Researcher: The target is a peptidase inhibitor family I36 protein from Streptomyces zaomyceticus, possibly a single domain of it: MPWPPLAALAALTAAGLGLSTFLNGPDEPPASTAAGYERCAPRFVCFFSGSGGRGEMCAWEHDDAVWSEGDRACDWARKAAPRSVFDNGGADPKGFVHVAHFAANDFEDALGCVPRGARRDLALARPITSHIWATDC

The starting design is a 78-residue minibinder: NVALEKFRYIVENIDKLTYDDIKKIFSTIDNKEIFEFEKDVKDKKEFLRALKKKLSKEDFLDFIRAFYKRMFKYMRSQ

This is the structural model for those sequences.
Amino acid sequence: MPWPPLAALAALTAAGLGLSTFLNGPDEPPASTAAGYERCAPRFVCFFSGSGGRGEMCAWEHDDAVWSEGDRACDWARKAAPRSVFDNGGADPKGFVHVAHFAANDFEDALGCVPRGARRDLALARPITSHIWATDC
Amino acid sequence: NVALEKFRYIVENIDKLTYDDIKKIFSTIDNKEIFEFEKDVKDKKEFLRALKKKLSKEDFLDFIRAFYKRMFKYMRSQ
Repeated sequence: MPWPPLAALAALTAAGLGLSTFLNGPDEPPASTAAGYERCAPRFVCFFSGSGGRGEMCAWEHDDAVWSEGDRACDWARKAAPRSVFDNGGADPKGFVHVAHFAANDFEDALGCVPRGARRDLALARPITSHIWATDC
Repeated sequence: NVALEKFRYIVENIDKLTYDDIKKIFSTIDNKEIFEFEKDVKDKKEFLRALKKKLSKEDFLDFIRAFYKRMFKYMRSQ
């Protein structure tokens, strides 16, 4: 028994975000109510506990050498690996618009690098404990 | 391994080196060797810890960005 379109509506919402380029044509309405990746404000990098920008979110404007500390501690990431990421970074005079992320504090054990504007599922869900804004991926 | 010797030289002589000296030594190591050094968890951890103690926060972050820029450049070229 296929569920009537709850999955299709959720898939359309997530597909709308994953297909935002398709739905962002000339007639795209102003920013809609946040679902998934749209929760990630401009100039932030956001990591999500679910795939496709779903679940709990942590967001940063700056580097963070220890995710579990400070005013923007990412509490859920202590126990769960992030499953997706959106680099909504803006222009930066020094080019710090990409995000490298690491399995250990203080930028040790590189896991990956997210280019500016990229929305990605993290296929190998590994704990992340630091990130740095970078000039290149 | 010549590249590993250069990283170890930096650690062993860290008190005698300025950040400019460290950058000059680092510039002599090619991108493939940087990629391979990243995989050497023990030596890399010791190296990064020594830099973190030696350098200002600004210079440490500058080095981290330069290191991974060159590593990612190598990875893209493969």

Where does it sit?

Modeller: On a patch of target strands and loops. Phe96, Ala100, Phe102, Phe107, Ala110 and Ile132 offer nonpolar surface, alongside acidic Asp63, Asp106, Glu108, Asp109 and Asp136. Binder helices 3, 4 and 5 face it. All structures and binding outcomes here are computed, not measured. The baseline is the best design so far, initially the starting one.

Researcher: Binder Glu38, in helix 3, hydrogen-bonds to the target's Ala110 backbone. Tyr68, in helix 5, rests against target Phe102 and Ala110 and bonds to the Phe107 backbone. Does E38Y/Y68F weaken the hold?

Modeller: Yes, the predicted hold is reduced, and the binder's placement becomes uncertain. Losing Glu38's carboxylate or Tyr68's hydroxyl could each cost a backbone bond.

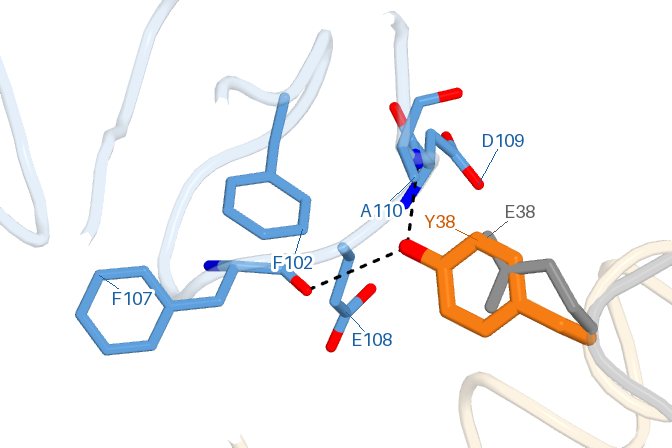
E38Y near target Phe107, Asp109 and Ala110, with the old side chain gray, the new one orange and target residues blue. The close-ups each come from a single predicted structure, whose polar contacts are dashed; a bond that most other predictions lack is treated as absent in the text.

Researcher: Binder Lys45, in helix 4, grazes target Glu108. How does binding shift with E38I/K45I, which also replaces the Ala110 partner?

Modeller: Predicted binding shifts sharply downward, with no reliable docking. Isoleucine's side chain can neither hydrogen-bond nor complement an acid, so either substitution could be responsible.

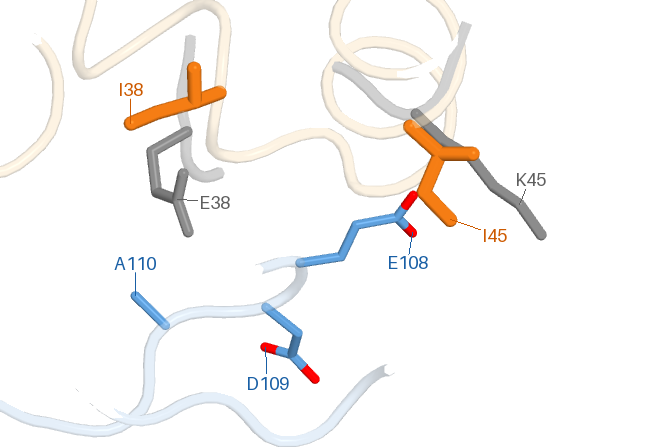
E38I/K45I overlaid on the earlier pose, by target Glu108, Asp109 and Ala110.

Researcher: Binder Lys52, in helix 4, forms a salt bridge with target Asp106, and Tyr68 lies against Phe102. Is K52Y/Y68K stronger, weaker or unchanged?

Modeller: Much weaker in the prediction, with no settled position. Probably losing the salt bridge, putting a charge on nonpolar surface, or both are costly.

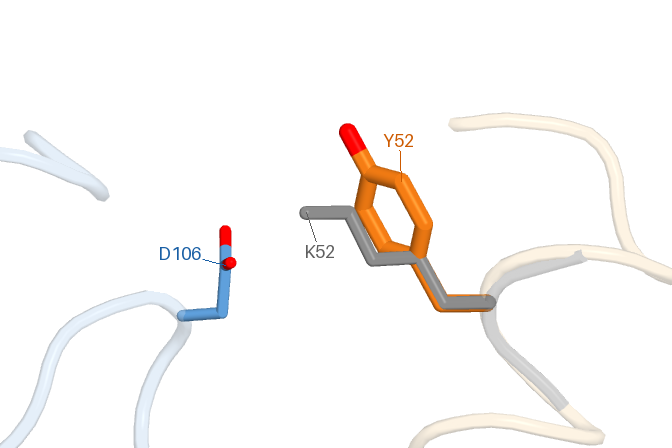
K52Y overlaid on the earlier pose, beside target Asp106.

Researcher: Binder Leu61, in helix 5, contacts target Phe107. Claim: L61E and the baseline bind about equally. True or false?

Modeller: False; it is predicted to bind better and becomes the baseline. Glu61 lies against target Ile132 but also near the like charge of Asp63, so the contacts don't readily explain the gain.

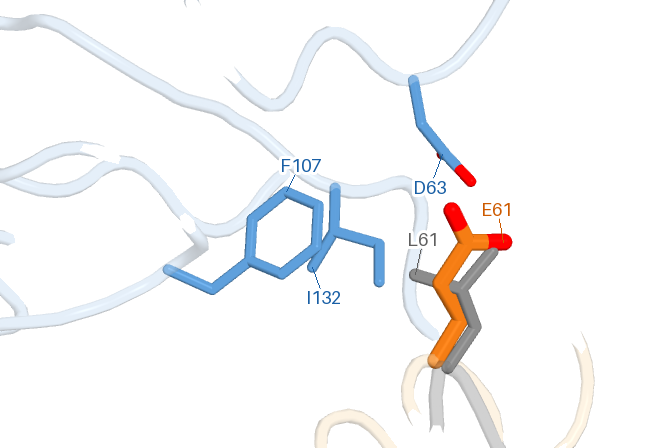
L61E among target Asp63, Phe107 and Ile132.

Researcher: Binder Leu48, in helix 4, brushes target Phe107 and Glu108, while Lys52 pairs with Asp106. Does L48I/K52I loosen the hold?

Modeller: Yes, the modelled hold is greatly reduced, and no dependable pose emerges. The lost salt bridge is again a suspect, though isoleucine's branching may also suit the helix less well.

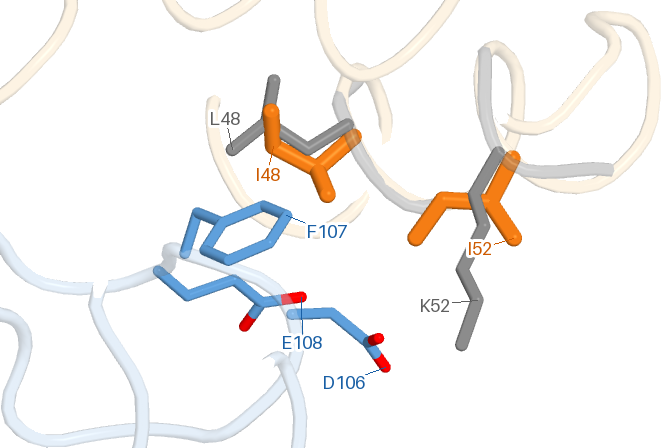
L48I/K52I overlaid on the earlier pose, near target Asp106, Phe107 and Glu108.

Researcher: What happens with E38K alone, replacing the binder glutamate that bonds to Ala110?

Modeller: Predicted binding goes down. Lys38 finds no lasting partner, despite the acidic loop nearby. That suggests this position needs a hydrogen-bond acceptor for the target backbone more than a positive charge.

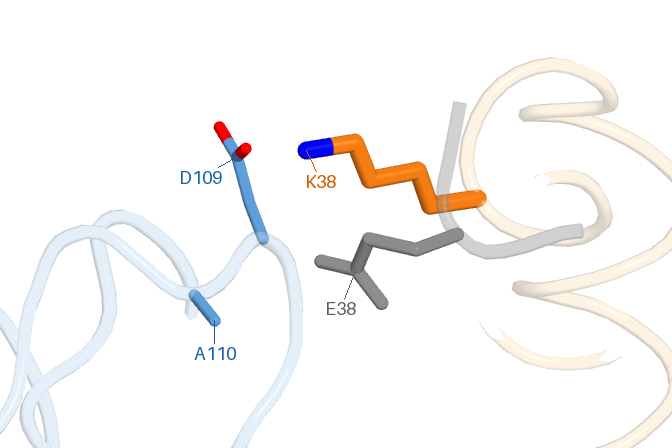
E38K beside target Asp109 and Ala110.

Researcher: Binder Tyr68 sits against target Phe102 and Ala110. Sort Y68W: stronger, weaker or no change?

Modeller: Far weaker, by prediction, and the binder cannot be placed with confidence. Tryptophan is aromatic too, but its larger ring system probably doesn't fit a space that suits tyrosine.

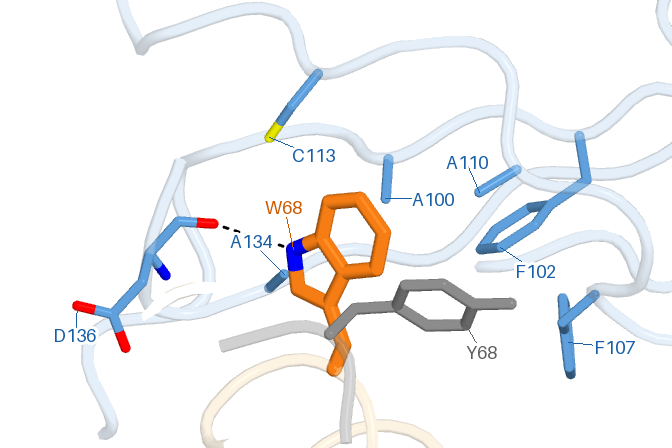
Y68W amid target Ala100, Phe102, Phe107 and Ala110.

Researcher: Binder Glu38 bonds to Ala110, Glu61 touches Ile132, and Lys69 in helix 5 pairs with target Asp136. True or false: E38A/E61M/K69R matches the baseline.

Modeller: False; it is expected to bind far worse, and its pose is uncertain. Alanine cannot supply Glu38's bond, a plausible cause, but the three effects can't be separated.

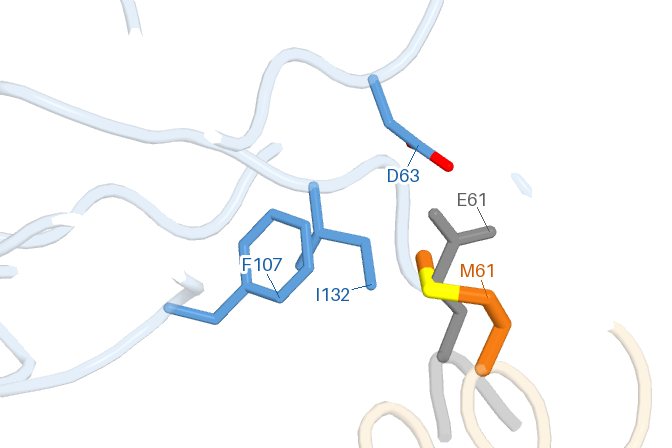
E61M near target Asp63, Phe107 and Ile132.

Researcher: Binder Glu61 touches Ile132 and sits near the negative Asp63. Does E61I reduce the hold?

Modeller: Yes, the predicted hold is reduced. Ile61 contacts both Phe107 and Ile132 and removes the like-charge pairing, so the contacts don't account for it. Glutamate outranks both leucine and isoleucine here, perhaps because the position is partly exposed to water.

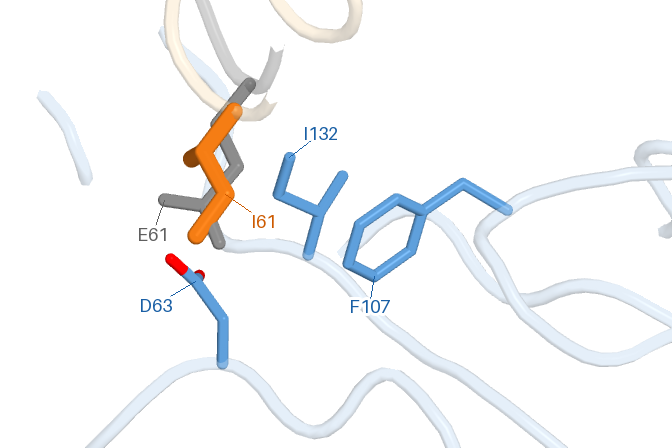
E61I near target Asp63, Phe107 and Ile132.

Researcher: Binder Lys39, in helix 3, has no stable contact with the target. How does K39Q shift binding?

Modeller: Predicted binding doesn't appreciably shift, and the baseline stays. Gln39 has no regular partner either, so the charge here appears to matter little.

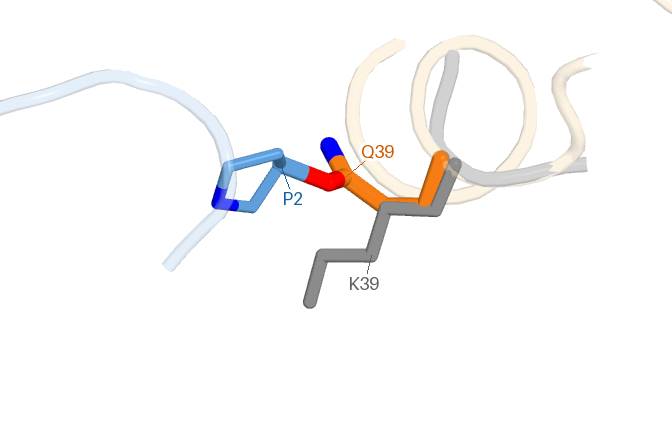
K39Q with target Pro2.

Researcher: In binder helix 4, Lys44 has no steady partner and Lys45 only skims Glu108. Is K44Q/K45R stronger, weaker or the same?

Modeller: A stronger binder in the prediction, and the new baseline. Gln44 hydrogen-bonds to the target's Asp109 backbone, and Arg45 settles against Glu108. Closer engagement of this loop plausibly outweighs Glu38 now sitting near Asp109's like charge, though neither substitution can take the credit alone.

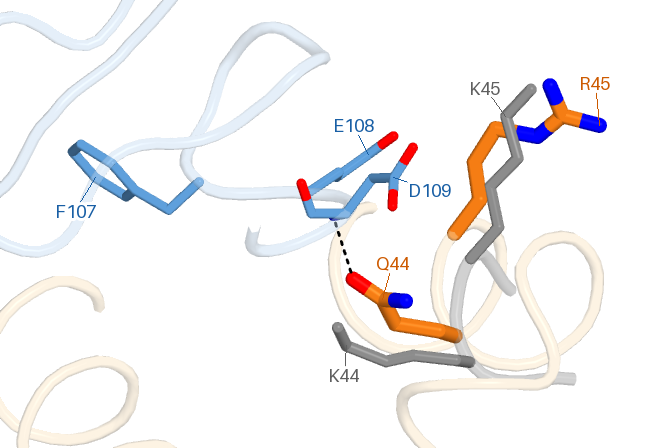
K44Q/K45R by target Phe107, Glu108 and Asp109.

Researcher: In binder helix 5, Phe60 contacts Phe107, and Ile64 contacts Phe107 and Ile132. Claim: F60Y/I64L binds about like the baseline.

Modeller: False; modelled binding is far worse, with no trustworthy docking. An added hydroxyl and a moved branch seem modest, so the fit around target Phe107 may be tight.

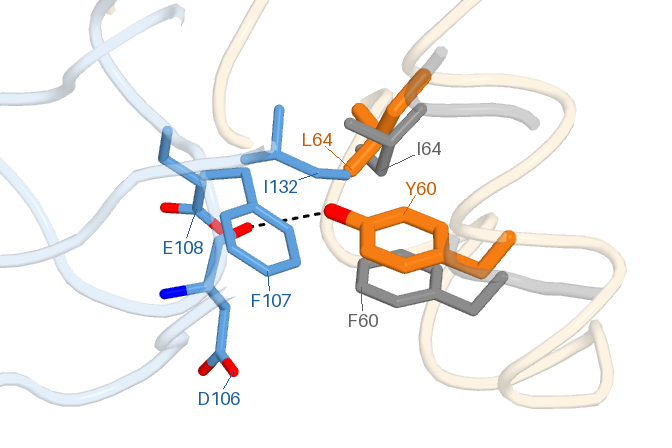
F60Y/I64L around target Phe107 and Ile132.

Researcher: Binder Ile64 meets Phe107 and Ile132, whereas Ile14 in helix 1 and Lys73 in helix 5 have no consistent target contact. Does I14V/I64V/K73A weaken the hold?

Modeller: No, the predicted hold becomes firmer, and all three enter the baseline. Val64 keeps the same partners, while Val14 and Ala73 gain none. Valine may fit more easily, or alanine may favor the helix, but the contacts don't identify a cause.

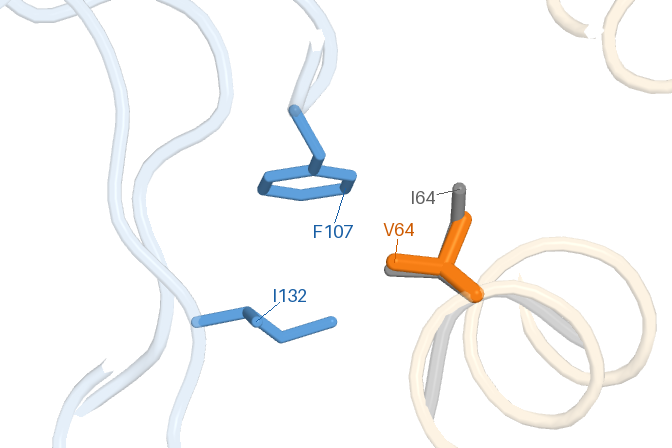
I64V against target Phe107 and Ile132.

Researcher: Binder Lys39 now brushes Ala110, and Arg49 in helix 4 forms a salt bridge with Glu108. Which way does K39N/R49N move binding?

Modeller: Steeply downward, as predicted. Asn39 is out of steady contact, Asn49 hardly reaches Glu108, and binder Gln44 stops packing against that glutamate. Since position 39 tolerated glutamine earlier, the lost salt bridge is the likelier cause.

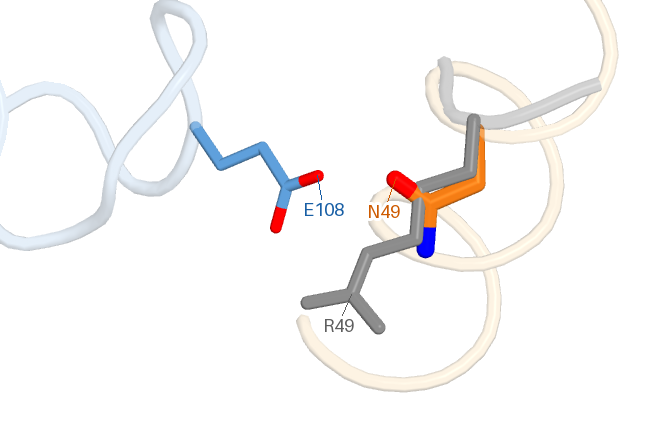
R49N beside target Glu108.

Researcher: Binder Tyr68 contacts Phe102, Ala110 and the Phe107 backbone. Phe72, a helical turn along, covers target Ala100, Cys113 and Cys137. Is Y68E/F72L stronger, weaker or unchanged?

Modeller: Predicted to be much weaker, with no clear binding position. Both rings leave a largely nonpolar surface and one is replaced by a charge, which likely undermines the packing.

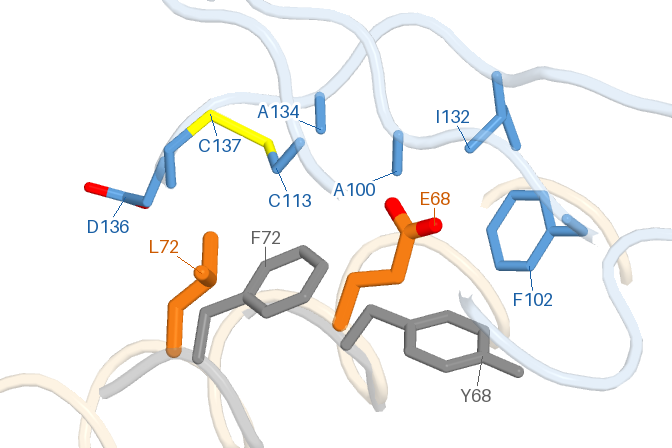
Y68E/F72L overlaid on the earlier pose, by target Ala100, Phe102, Cys113 and Cys137.

Researcher: Binder Ile29 is in a loop without steady target contact, Glu38 bonds to Ala110 near Asp109, and Arg76 in helix 5 lies against Cys137 and bonds to its backbone. True or false: I29V/E38A/R76K equals the baseline.

Modeller: False; predicted binding is worse. Val29 stays uninvolved, Ala38 loses the bond, and Lys76 keeps its bond but not its packing. Binder Gln44 and Val64 also lose packing on Glu108 and Ile132, respectively. Relieving the repulsion at Asp109 apparently doesn't offset these losses.

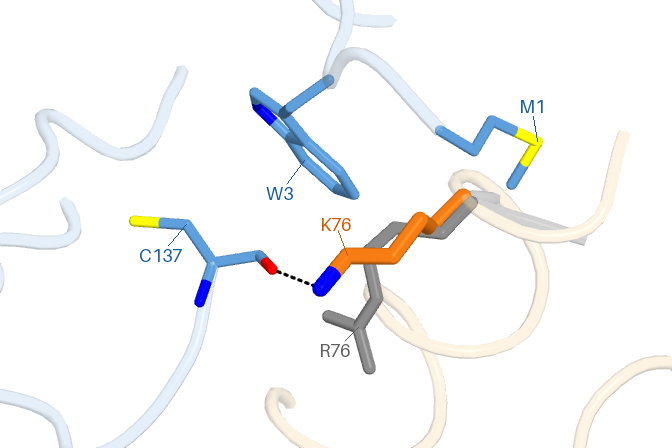
R76K near target Met1, Trp3 and Cys137, with the old binder overlaid on the new pose.

Researcher: Binder Lys39 grazes Ala110, while Arg45 and Arg49 both form salt bridges with Glu108. Does K39I/R45Y/R49N reduce the hold?

Modeller: Yes, the computed hold is greatly reduced, and placement is unreliable. Glu108 is left without its arginine partners, which seems the likeliest reason.

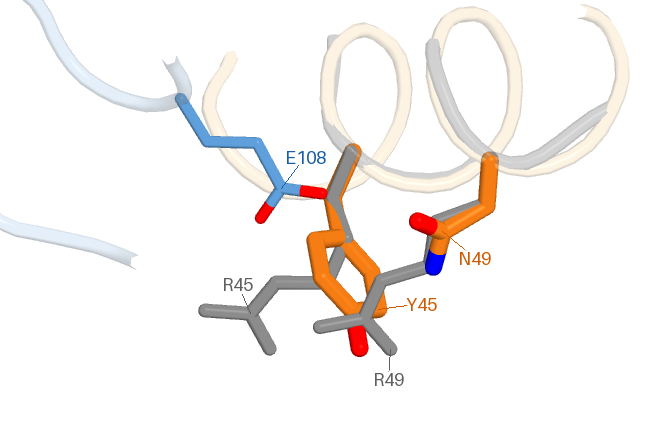
R45Y/R49N overlaid on the earlier pose, beside target Glu108.

Researcher: Neither binder Lys24 in helix 2 nor Met75 in helix 5 has a lasting target contact. How does binding shift with K24E/M75E?

Modeller: It shifts upward in the prediction, making this the baseline. Neither glutamate engages the target, so contacts offer no explanation. An effect on the binder's own helices or surface charge is possible.

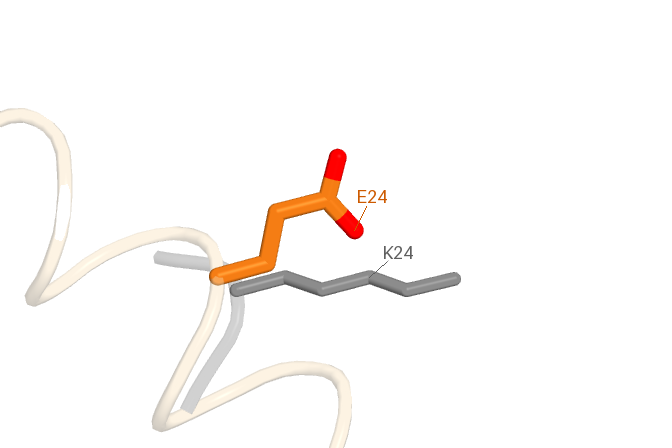
K24E, with no target residue near enough to draw.

Researcher: Binder Phe26 in helix 2 has no steady target partner, Val41 in helix 4 skims Asp109, and Tyr68 meets Phe102, Ala110 and the Phe107 backbone. Sort F26L/V41T/Y68V: stronger, weaker or no change?

Modeller: Far weaker, by prediction. Leu26 and Thr41 leave target contacts as they were, but Val68 retains only Phe102. Binder Met71 now touches Ala110 and Phe72 touches Gly112, without rescuing the design. Valine probably lacks tyrosine's reach and hydrogen bond, though the other substitutions could disturb the fold.

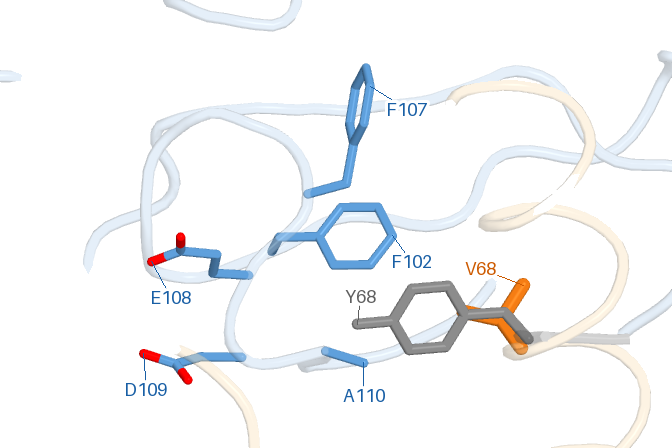
Y68V near target Phe102, Phe107 and Ala110.

Researcher: Which design is best overall?

Modeller: The one carrying I14V/K24E/K44Q/K45R/L61E/I64V/K73A/M75E. It has a confidently modelled interface and is predicted to bind far better than the start: NVALEKFRYIVENVDKLTYDDIKEIFSTIDNKEIFEFEKDVKDQREFLRALKKKLSKEDFEDFVRAFYKRMFAYERSQ

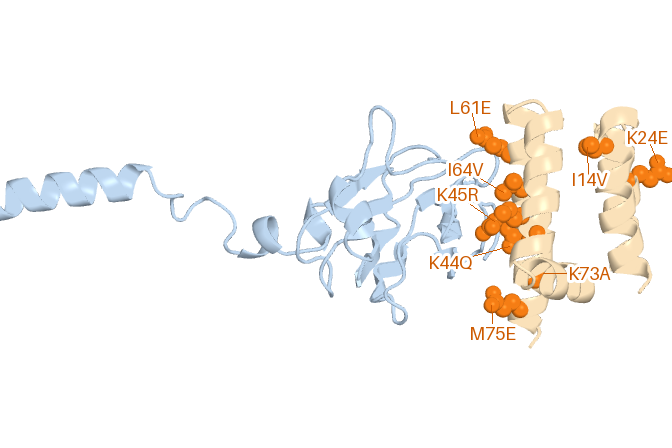
The final complex, with the target pale blue, the binder pale orange and side chains that differ from the start as orange spheres.

Researcher: What does this target want from a binder?

Modeller: The predictions favor a closely fitted nonpolar face on helix 5. Phe60 and Val64 meet target Phe107, Tyr68 combines ring packing with a backbone bond, and Phe72 covers Ala100, Cys113 and Cys137. Every design replacing Tyr68 fares worse, although only tryptophan is tried alone.

Around that face, they favor long, positive binder side chains opposite the target's acids: Arg45 and Arg49 at Glu108, Lys52 at Asp106, Arg65 at Asp63 and Lys69 at Asp136. Polar side chains also grip the target backbone, with Glu38 at Ala110, Gln44 at Asp109, Arg65 at Trp133 and Arg76 at Cys137. Several of these roles rest on contacts and combined substitutions, and Arg65 is never varied.

The predictions argue against resizing the ring at 68, stripping helix 4's salt bridges, or assuming that nonpolar swaps are harmless near Phe107. They also caution against choosing by charge alone: glutamate is favored at binder positions 38 and 61, even with a target aspartate close by.